Nanobody design against p53 and DNA damage-regulated protein 1

The target was p53 and DNA damage-regulated protein 1 from Mucoromycota, possibly a single domain of it: MDILPVLEERERIADEILTDKLAIVDYDRKRNSNREALNKLKKELKNESKVWINLGDMFIRMEKDKVQTLVNKDQQHLDSEISKLHENMKEKSTRLEQIEKGNIERMGGFNLKPIEAKDIYNITRMK

The starting nanobody, numbered sequentially rather than by an antibody scheme, was: QLQLVESGGGLVQAGGSLRLSCTASGSTYRMGWFRQGPGKEREFVAVIRVSDGRTYYVDSVKGRFTISRDNAKNTLYLQMNSLKSEDTAVYYCAADKYGSILVDYWGKGTRVTVSS

Predicted structure:
């Protein structure tokens, strides 16, 4: 029996889950910033017809209604991407648990590595 | 609220140099310089991203102006060399925060006059 490929697959899945988690945090930060921008366009910038925005590596001036359209489209995209990442993480977490369960059974309860259960984002088996 | 305070403006002869400074009271993601010449609309000059130092310049100042930042002092600089009369303007410091699309923090400006 060759256990090394099983350990490598476990580490690969755990790394992918961490990557997905970090991406969700980044997308959520952008989503919150977009909400703040929309609020400012409605309030502090209510009377402006054009505003300065960042676009890539530069600042440009753009019509406010076009900025609102751009930001609303970005919000829809971010919502979709976050939902996809959540689904991916659930699938990967299930796969990681199945691998760990099989590993424990082969070792007769002797655990060579800690299970990556904490990567399942505060889901506890004890509940 | 984030506050931006410029300094370093003044009168200088064509061909001369000036260095503008802008101190920020809090964290920023990008910082940049804008200017407004007599009878003109405000225009972009240069920007720097705080995290990695990446810069971008409007073509009319490339090779003459250098944007830089001292992270420890939270201070933005604009080194202006080979100044021309068309560089005469009020120069404004501006900033945004991480993830924001808006450039919504502005200084009061510092005046630069380039005499021939």
């Amino acid at each position: 029996m060759d256990i090394l490929p099983v350990l490598e697959e476990r580490e690969r899945i755990a790394d992918e889950i961490l990557t997905d988690k970090l991406a969700i945090v980044d997308y959520d930060r952008k989503r919150n910033s977009n909400r703040e921008a929309l609020n400012k366009l409605k309030k502090e910038l209510k009377n402006e017809s054009k505003v300065w925005i960042n676009l890539g590596d530069m600042f440009i001036r753009m019509e406010k209604d076009k900025v609102q359209t751009l930001v609303n489209k970005d919000q829809q995209h971010l919502d979709s991407e976050i939902s996809k990442l959540h689904e991916n993480m659930k699938e990967k977490s299930t796969r990681l648990e199945q691998i760990e369960k099989g590993n424990i059974e082969r070792m007769g309860g002797f655990n060579l590595k800690p299970i990556e259960a904490k990567d399942i984002y505060n889901i506890t088996r004890m509940k | 609220q984030l506050q931006l305070v410029e300094s370093g403006g003044g009168l200088v002869q064509a061909g001369g140099s000036l260095r503008l400074s802008c101190t920020a009271s809090g964290s920023t993601y990008r910082m940049g310089w804008f200017r407004q010449g007599p009878g003109k609309e405000r225009e972009f000059v240069a920007v720097i991203r705080v995290s990695d130092g990446r810069t971008y310049y409007v073509d009319s100042v490339k090779g003459r102006f250098t944007i830089s930042r001292d992270n420890a002092k939270n201070t933005l600089y604009l080194q202006m060399n080979s100044l021309k009369s068309e560089d005469t303007a009020v120069y404004y410091c501006a900033a945004d925060k991480y993830g924001s699309i808006l450039v919504d923090y502005w200084g009061k400006g510092t005046r630069v006059t380039v005499s021939s």

All structures and binding outcomes here were computed predictions, and none was measured.

Round 1 made the change Leu102→Ile in the binder's CDR3 loop, where the leucine rested against the target's helical residues Ala37, Lys40 and Leu41. Following this change, the binder was predicted to bind far less tightly than the starting design. It could not be placed reliably on the target, so no contacts explained the loss. Isoleucine branches closer to the backbone than leucine, and that shape may have fitted poorly.

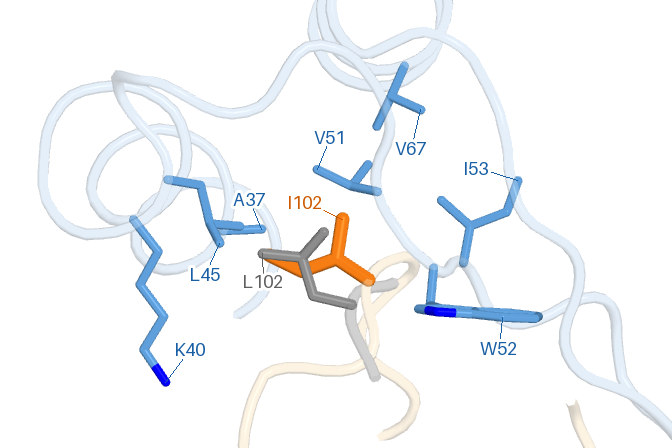
Binder Leu102→Ile, with the old side chain in gray, the new one in orange and target residues, including Ala37, Lys40 and Ile53, in blue. Throughout, dashed lines are the polar contacts of just the one model drawn; the text counts only contacts that most of the models share.

Round 2 tried Asp96→Gln in CDR3, replacing a side chain that hydrogen-bonded to Asn54 on a target strand. Carrying it, the binder formed a stronger predicted interaction and became the best design so far. Gln96 lay against target Asn54 and Phe59, and binder Lys97 gained a salt bridge to target Glu36, although some neighboring contacts were lost. A neutral amide probably suited the space beside an aromatic ring better than a charge did.

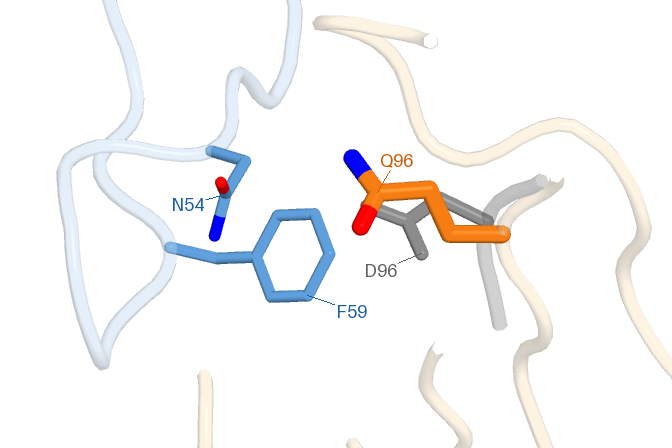
Binder Asp96→Gln with target Asn54 and Phe59.

Round 3 combined Arg30→Tyr in CDR1 with Gln96→Ile. The arginine had hydrogen-bonded to target Asn54 and the Gly56 backbone, while the glutamine touched Asn54 and Phe59. The result was a looser predicted binder than the best design so far. Both new side chains contacted Asn54 and Phe59, and the Gly56 bond survived, but position 30 no longer hydrogen-bonded to Asn54. That loss may have mattered, though neither change could be blamed separately.

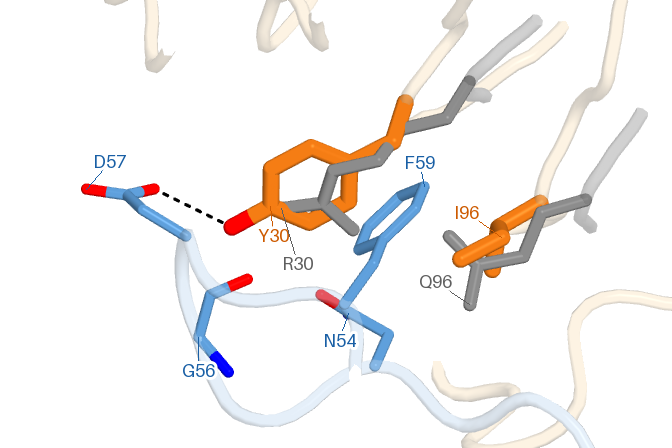
Binder Arg30→Tyr and Gln96→Ile with target Asn54, Gly56, Asp57 and Phe59.

Round 4 introduced Gly99→Gln in CDR3, where the glycine only grazed target Ser33. The change was expected to strengthen the complex, and it was carried forward with Gln96. Gln99 lay along target Arg29 and Lys30, hydrogen-bonding to Asp26 and Lys30. A long polar side chain apparently reached a charged stretch of helix that glycine had left unused.

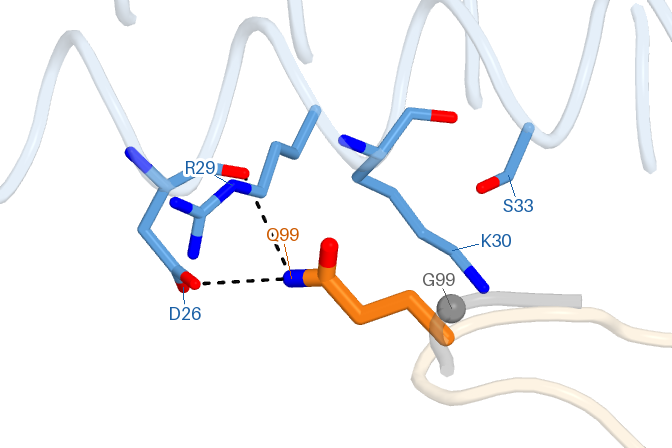
Binder Gly99→Gln with target Asp26, Arg29, Lys30 and Ser33.

Round 5 paired Gln99→Glu with Leu102→Ile, altering the residues that met target Asp26, Arg29 and Lys30 and, further along, Ala37, Lys40 and Leu41. Placed in the best design so far, the pair shifted predicted binding very unfavorably. Glu99 only brushed target Lys30, and Ile102 kept just Ala37. Target Asp26 may have repelled the glutamate, but Ile102 had already been damaging alone and could have accounted for the drop.

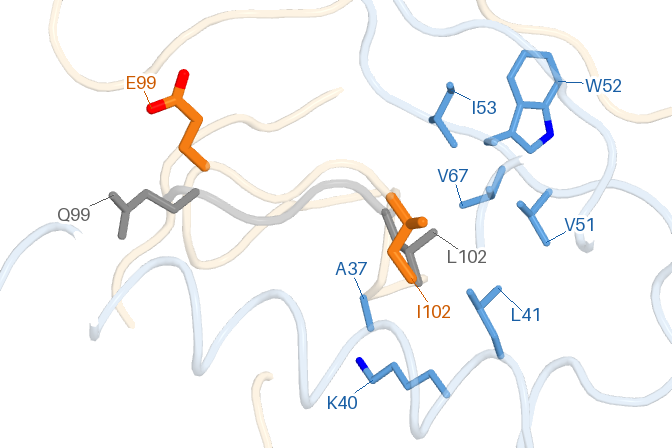
Binder Gln99→Glu and Leu102→Ile with target residues including Ala37, Lys40 and Leu41.

Round 6 tested Arg30→His, at the binder arginine that hydrogen-bonded to target Asn54. Incorporating it reduced predicted affinity. His30 kept that bond, bonded to the target's Gly56 backbone and sat against Asn54 and Phe59, so its own contacts did not explain the decline. Losses elsewhere, including the salt bridge from binder Lys97 to target Glu36, may have contributed, as may the removal of arginine's charge.

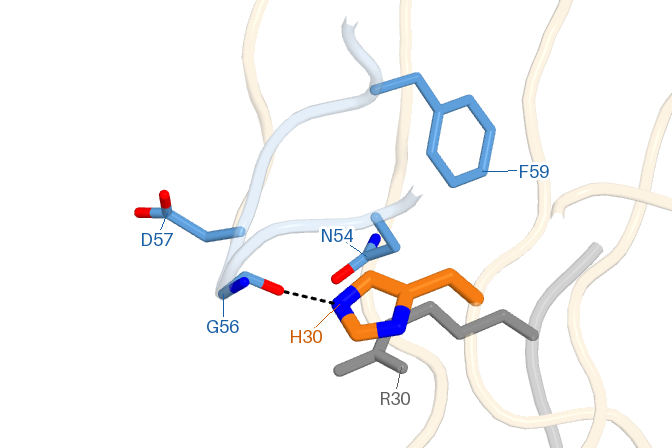
Binder Arg30→His with target Asn54, Gly56, Asp57 and Phe59.

Round 7 made the change Leu102→Val at the contact with target Ala37, Lys40 and Leu41. After it, the binder was predicted to hold the target much less tightly. Val102 retained only Leu41, and binder Phe44 and Gln96 lost contacts with the target's strands. Valine is shorter than leucine and branches early like isoleucine, which suggested that both reach and shape counted here.

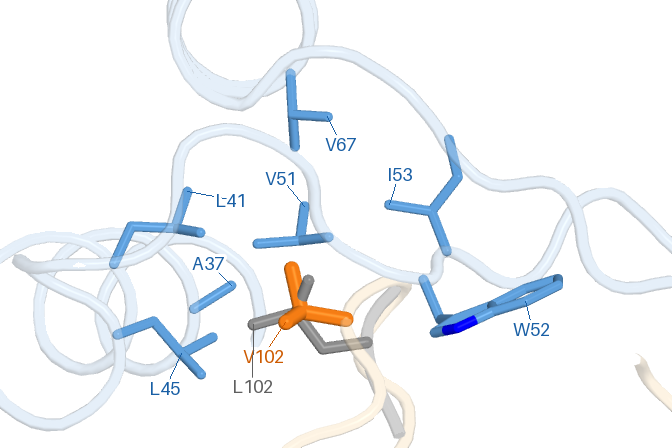
Binder Leu102→Val with target residues including Ala37, Leu41 and Val51.

Round 8 tried Asp104→Glu near the end of CDR3, where the aspartate formed a salt bridge with target Lys40. With glutamate, the modelled interaction was far weaker than that of the best design so far. Glu104 still touched Lys40, but the salt bridge was gone and its charge lay near target Glu36. The extra length seemed to have traded an attraction for a repulsion.

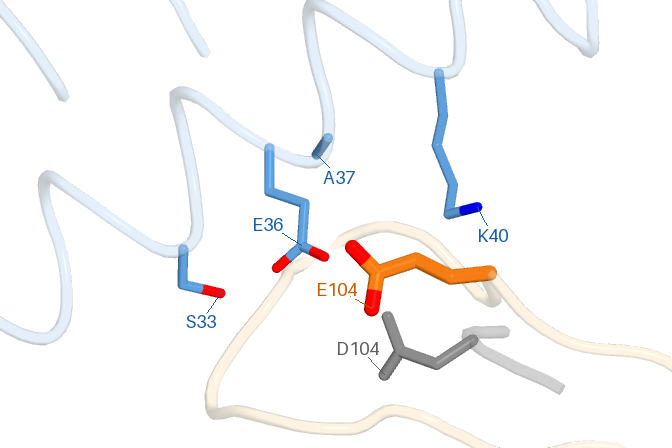
Binder Asp104→Glu with target Ser33, Glu36, Ala37 and Lys40.

Round 9 replaced the same partner of target Lys40 through Asp104→Ile. This variant was computed to be a far looser binder than the best design so far. No dependable bound arrangement emerged, leaving its contacts unknown. Isoleucine cannot form a salt bridge, so the result was consistent with a need for that charge pair.

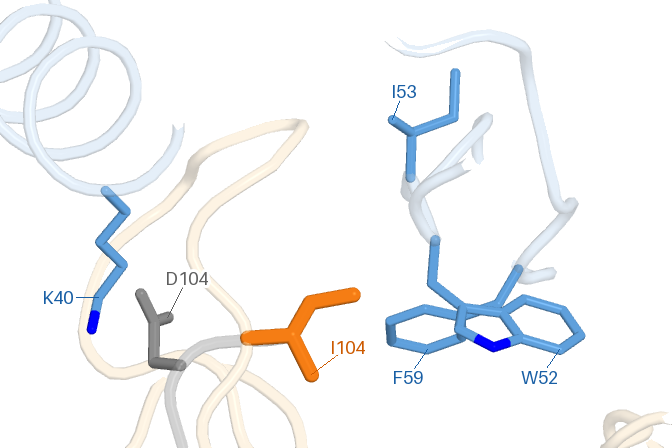
Binder Asp104→Ile with target Lys40, Trp52, Ile53 and Phe59.

Round 10 introduced Ile101→Ser in CDR3. The isoleucine had nestled against target Ile53 and Val71, with its backbone hydrogen-bonded to that of Asn54. The change was expected to weaken the complex greatly. The binder's position became uncertain, but a small polar serine would presumably have left that hydrophobic patch uncovered.

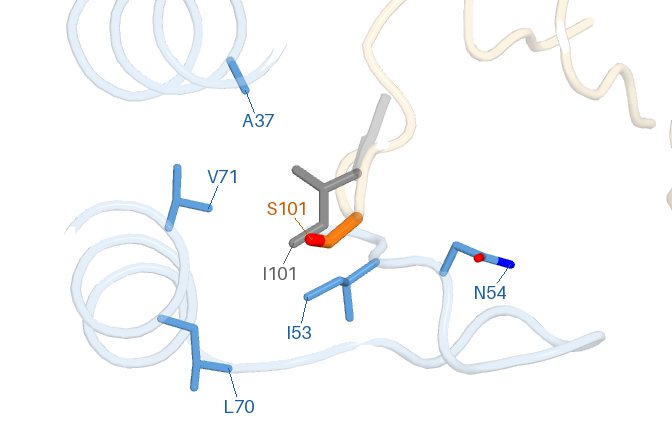
Binder Ile101→Ser with target residues including Ile53, Asn54 and Val71.

Round 11 applied Leu102→Ile alone to the design carrying Gln96 and Gln99, in which the leucine still met target Ala37, Lys40 and Leu41. In that setting, it moved predicted binding sharply for the worse. Ile102 kept Ala37 and Lys40 but missed Leu41. Since valine had kept Leu41 and also fared badly, leucine's overall fit probably mattered more than any one contact.

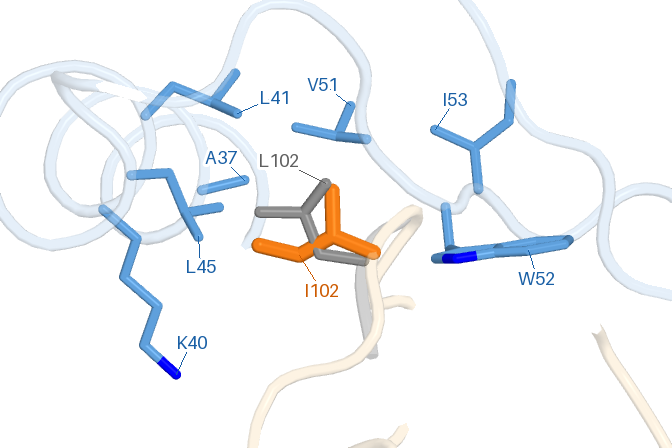
Binder Leu102→Ile with target residues including Ala37, Lys40, Leu41 and Leu45.

Round 12 tested Arg54→His in CDR2, where the arginine lay against Asp57 in a target loop and formed a salt bridge with it. Incorporating histidine left predicted affinity about the same, and the arginine was retained. His54 hydrogen-bonded to Asp57, so one polar contact apparently stood in for another.

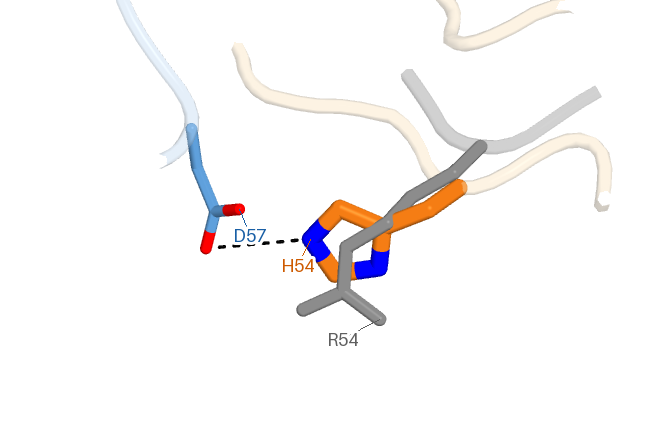
Binder Arg54→His with target Asp57.

Round 13 combined Ser100→His and Leu102→Lys in CDR3. The serine had only skimmed target Ser33 and Asn54, while the leucine sat against Ala37, Lys40 and Leu41. Following these changes, the binder was predicted to bind far less tightly, and it had no trustworthy placement. Lysine plausibly clashed with a largely nonpolar site beside the positive Lys40, but the histidine's share could not be separated.

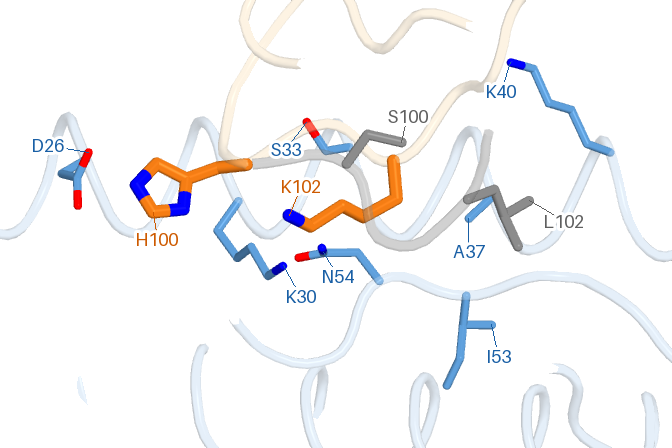
Binder Ser100→His and Leu102→Lys, overlaid on the earlier design's pose, with target residues including Ser33, Ala37, Lys40 and Asn54.

Round 14 paired Gln96→Asn with Ser100→Met. The glutamine had touched target Asn54 and Phe59, and the serine made only glancing contact with Ser33 and Asn54. Carrying both changes, the binder formed a stronger predicted interaction and became the best design so far. Asn96 stayed against Asn54, while Met100 spread over target Ser33, Glu36 and Ala37. Binder Arg30 picked up target Phe59, and binder Val103 gained packing and a backbone hydrogen bond with target Trp52, although the Lys97 salt bridge was among the contacts lost. Methionine may have helped by covering more of the helix, but neither change was tested alone.

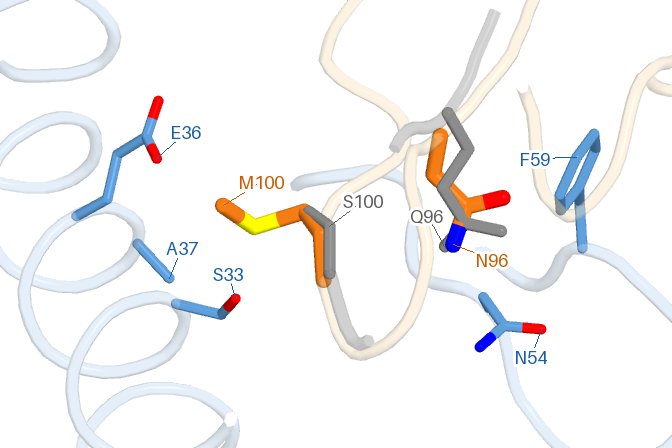
Binder Gln96→Asn and Ser100→Met with target Ser33, Glu36, Ala37, Asn54 and Phe59.

Round 15 made the change Ile101→His, at the residue that contacted target Ile53 and Val71 and paired with the Asn54 backbone. The result was a much looser predicted binder than the best design so far. It could not be positioned with confidence, so there were no new contacts to inspect. Together with serine, histidine suggested that this site disfavored polar side chains, small or large.

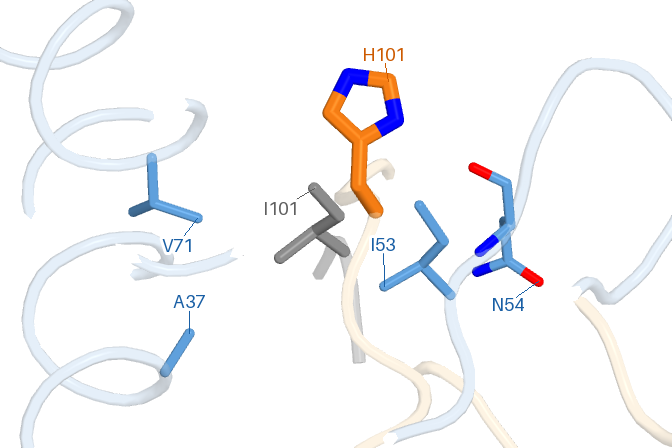
Binder Ile101→His with target Ala37, Ile53, Asn54 and Val71.

The best design overall came from round 14 and differed from the start by Asp96→Asn, Gly99→Gln and Ser100→Met. It was predicted to bind far better than the starting nanobody, with a confidently modelled interface. Its sequence was: QLQLVESGGGLVQAGGSLRLSCTASGSTYRMGWFRQGPGKEREFVAVIRVSDGRTYYVDSVKGRFTISRDNAKNTLYLQMNSLKSEDTAVYYCAANKYQMILVDYWGKGTRVTVSS

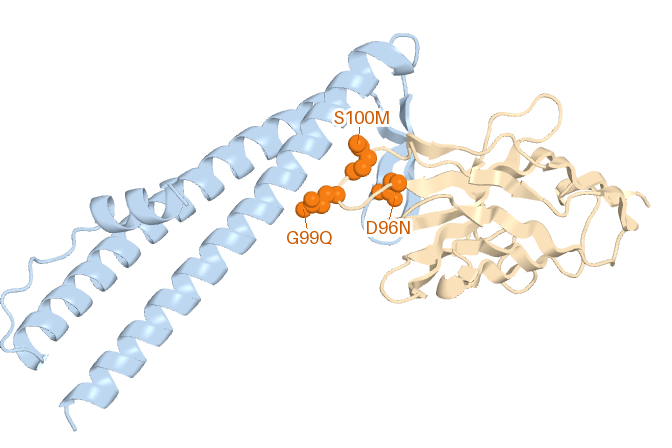
The whole final complex, with the target in pale blue, the binder in pale orange and the side chains that differ from the start as orange spheres.

The predictions favored a binder whose CDR3 engaged both the target's helical surface and its strands. The most sensitive binder positions tested were Ile101, a hydrophobic side chain against target Ile53 and Val71; Leu102, with leucine's particular shape against Ala37 and Leu41; and Asp104, a short acid paired with Lys40. Gains came from a neutral amide at 96 and from glutamine at 99 reaching target Asp26, Arg29 and Lys30. Methionine at 100 was favored in combination with Asn96.

Outside CDR3, the predictions preferred arginine at binder position 30, while position 54 accepted arginine or histidine opposite target Asp57. Binder Phe34, Phe44, Val47, Val103 and Trp106 together covered target Trp52 and Phe59, and binder Glu41 paired with target Arg61, but none of these was varied. The choices to avoid, as modelled, were polar residues at 101, isoleucine or valine at 102, and a longer acid or a nonpolar residue at 104. Glutamate at 99 and lysine at 102 also looked unfavorable, though each was seen only alongside another change.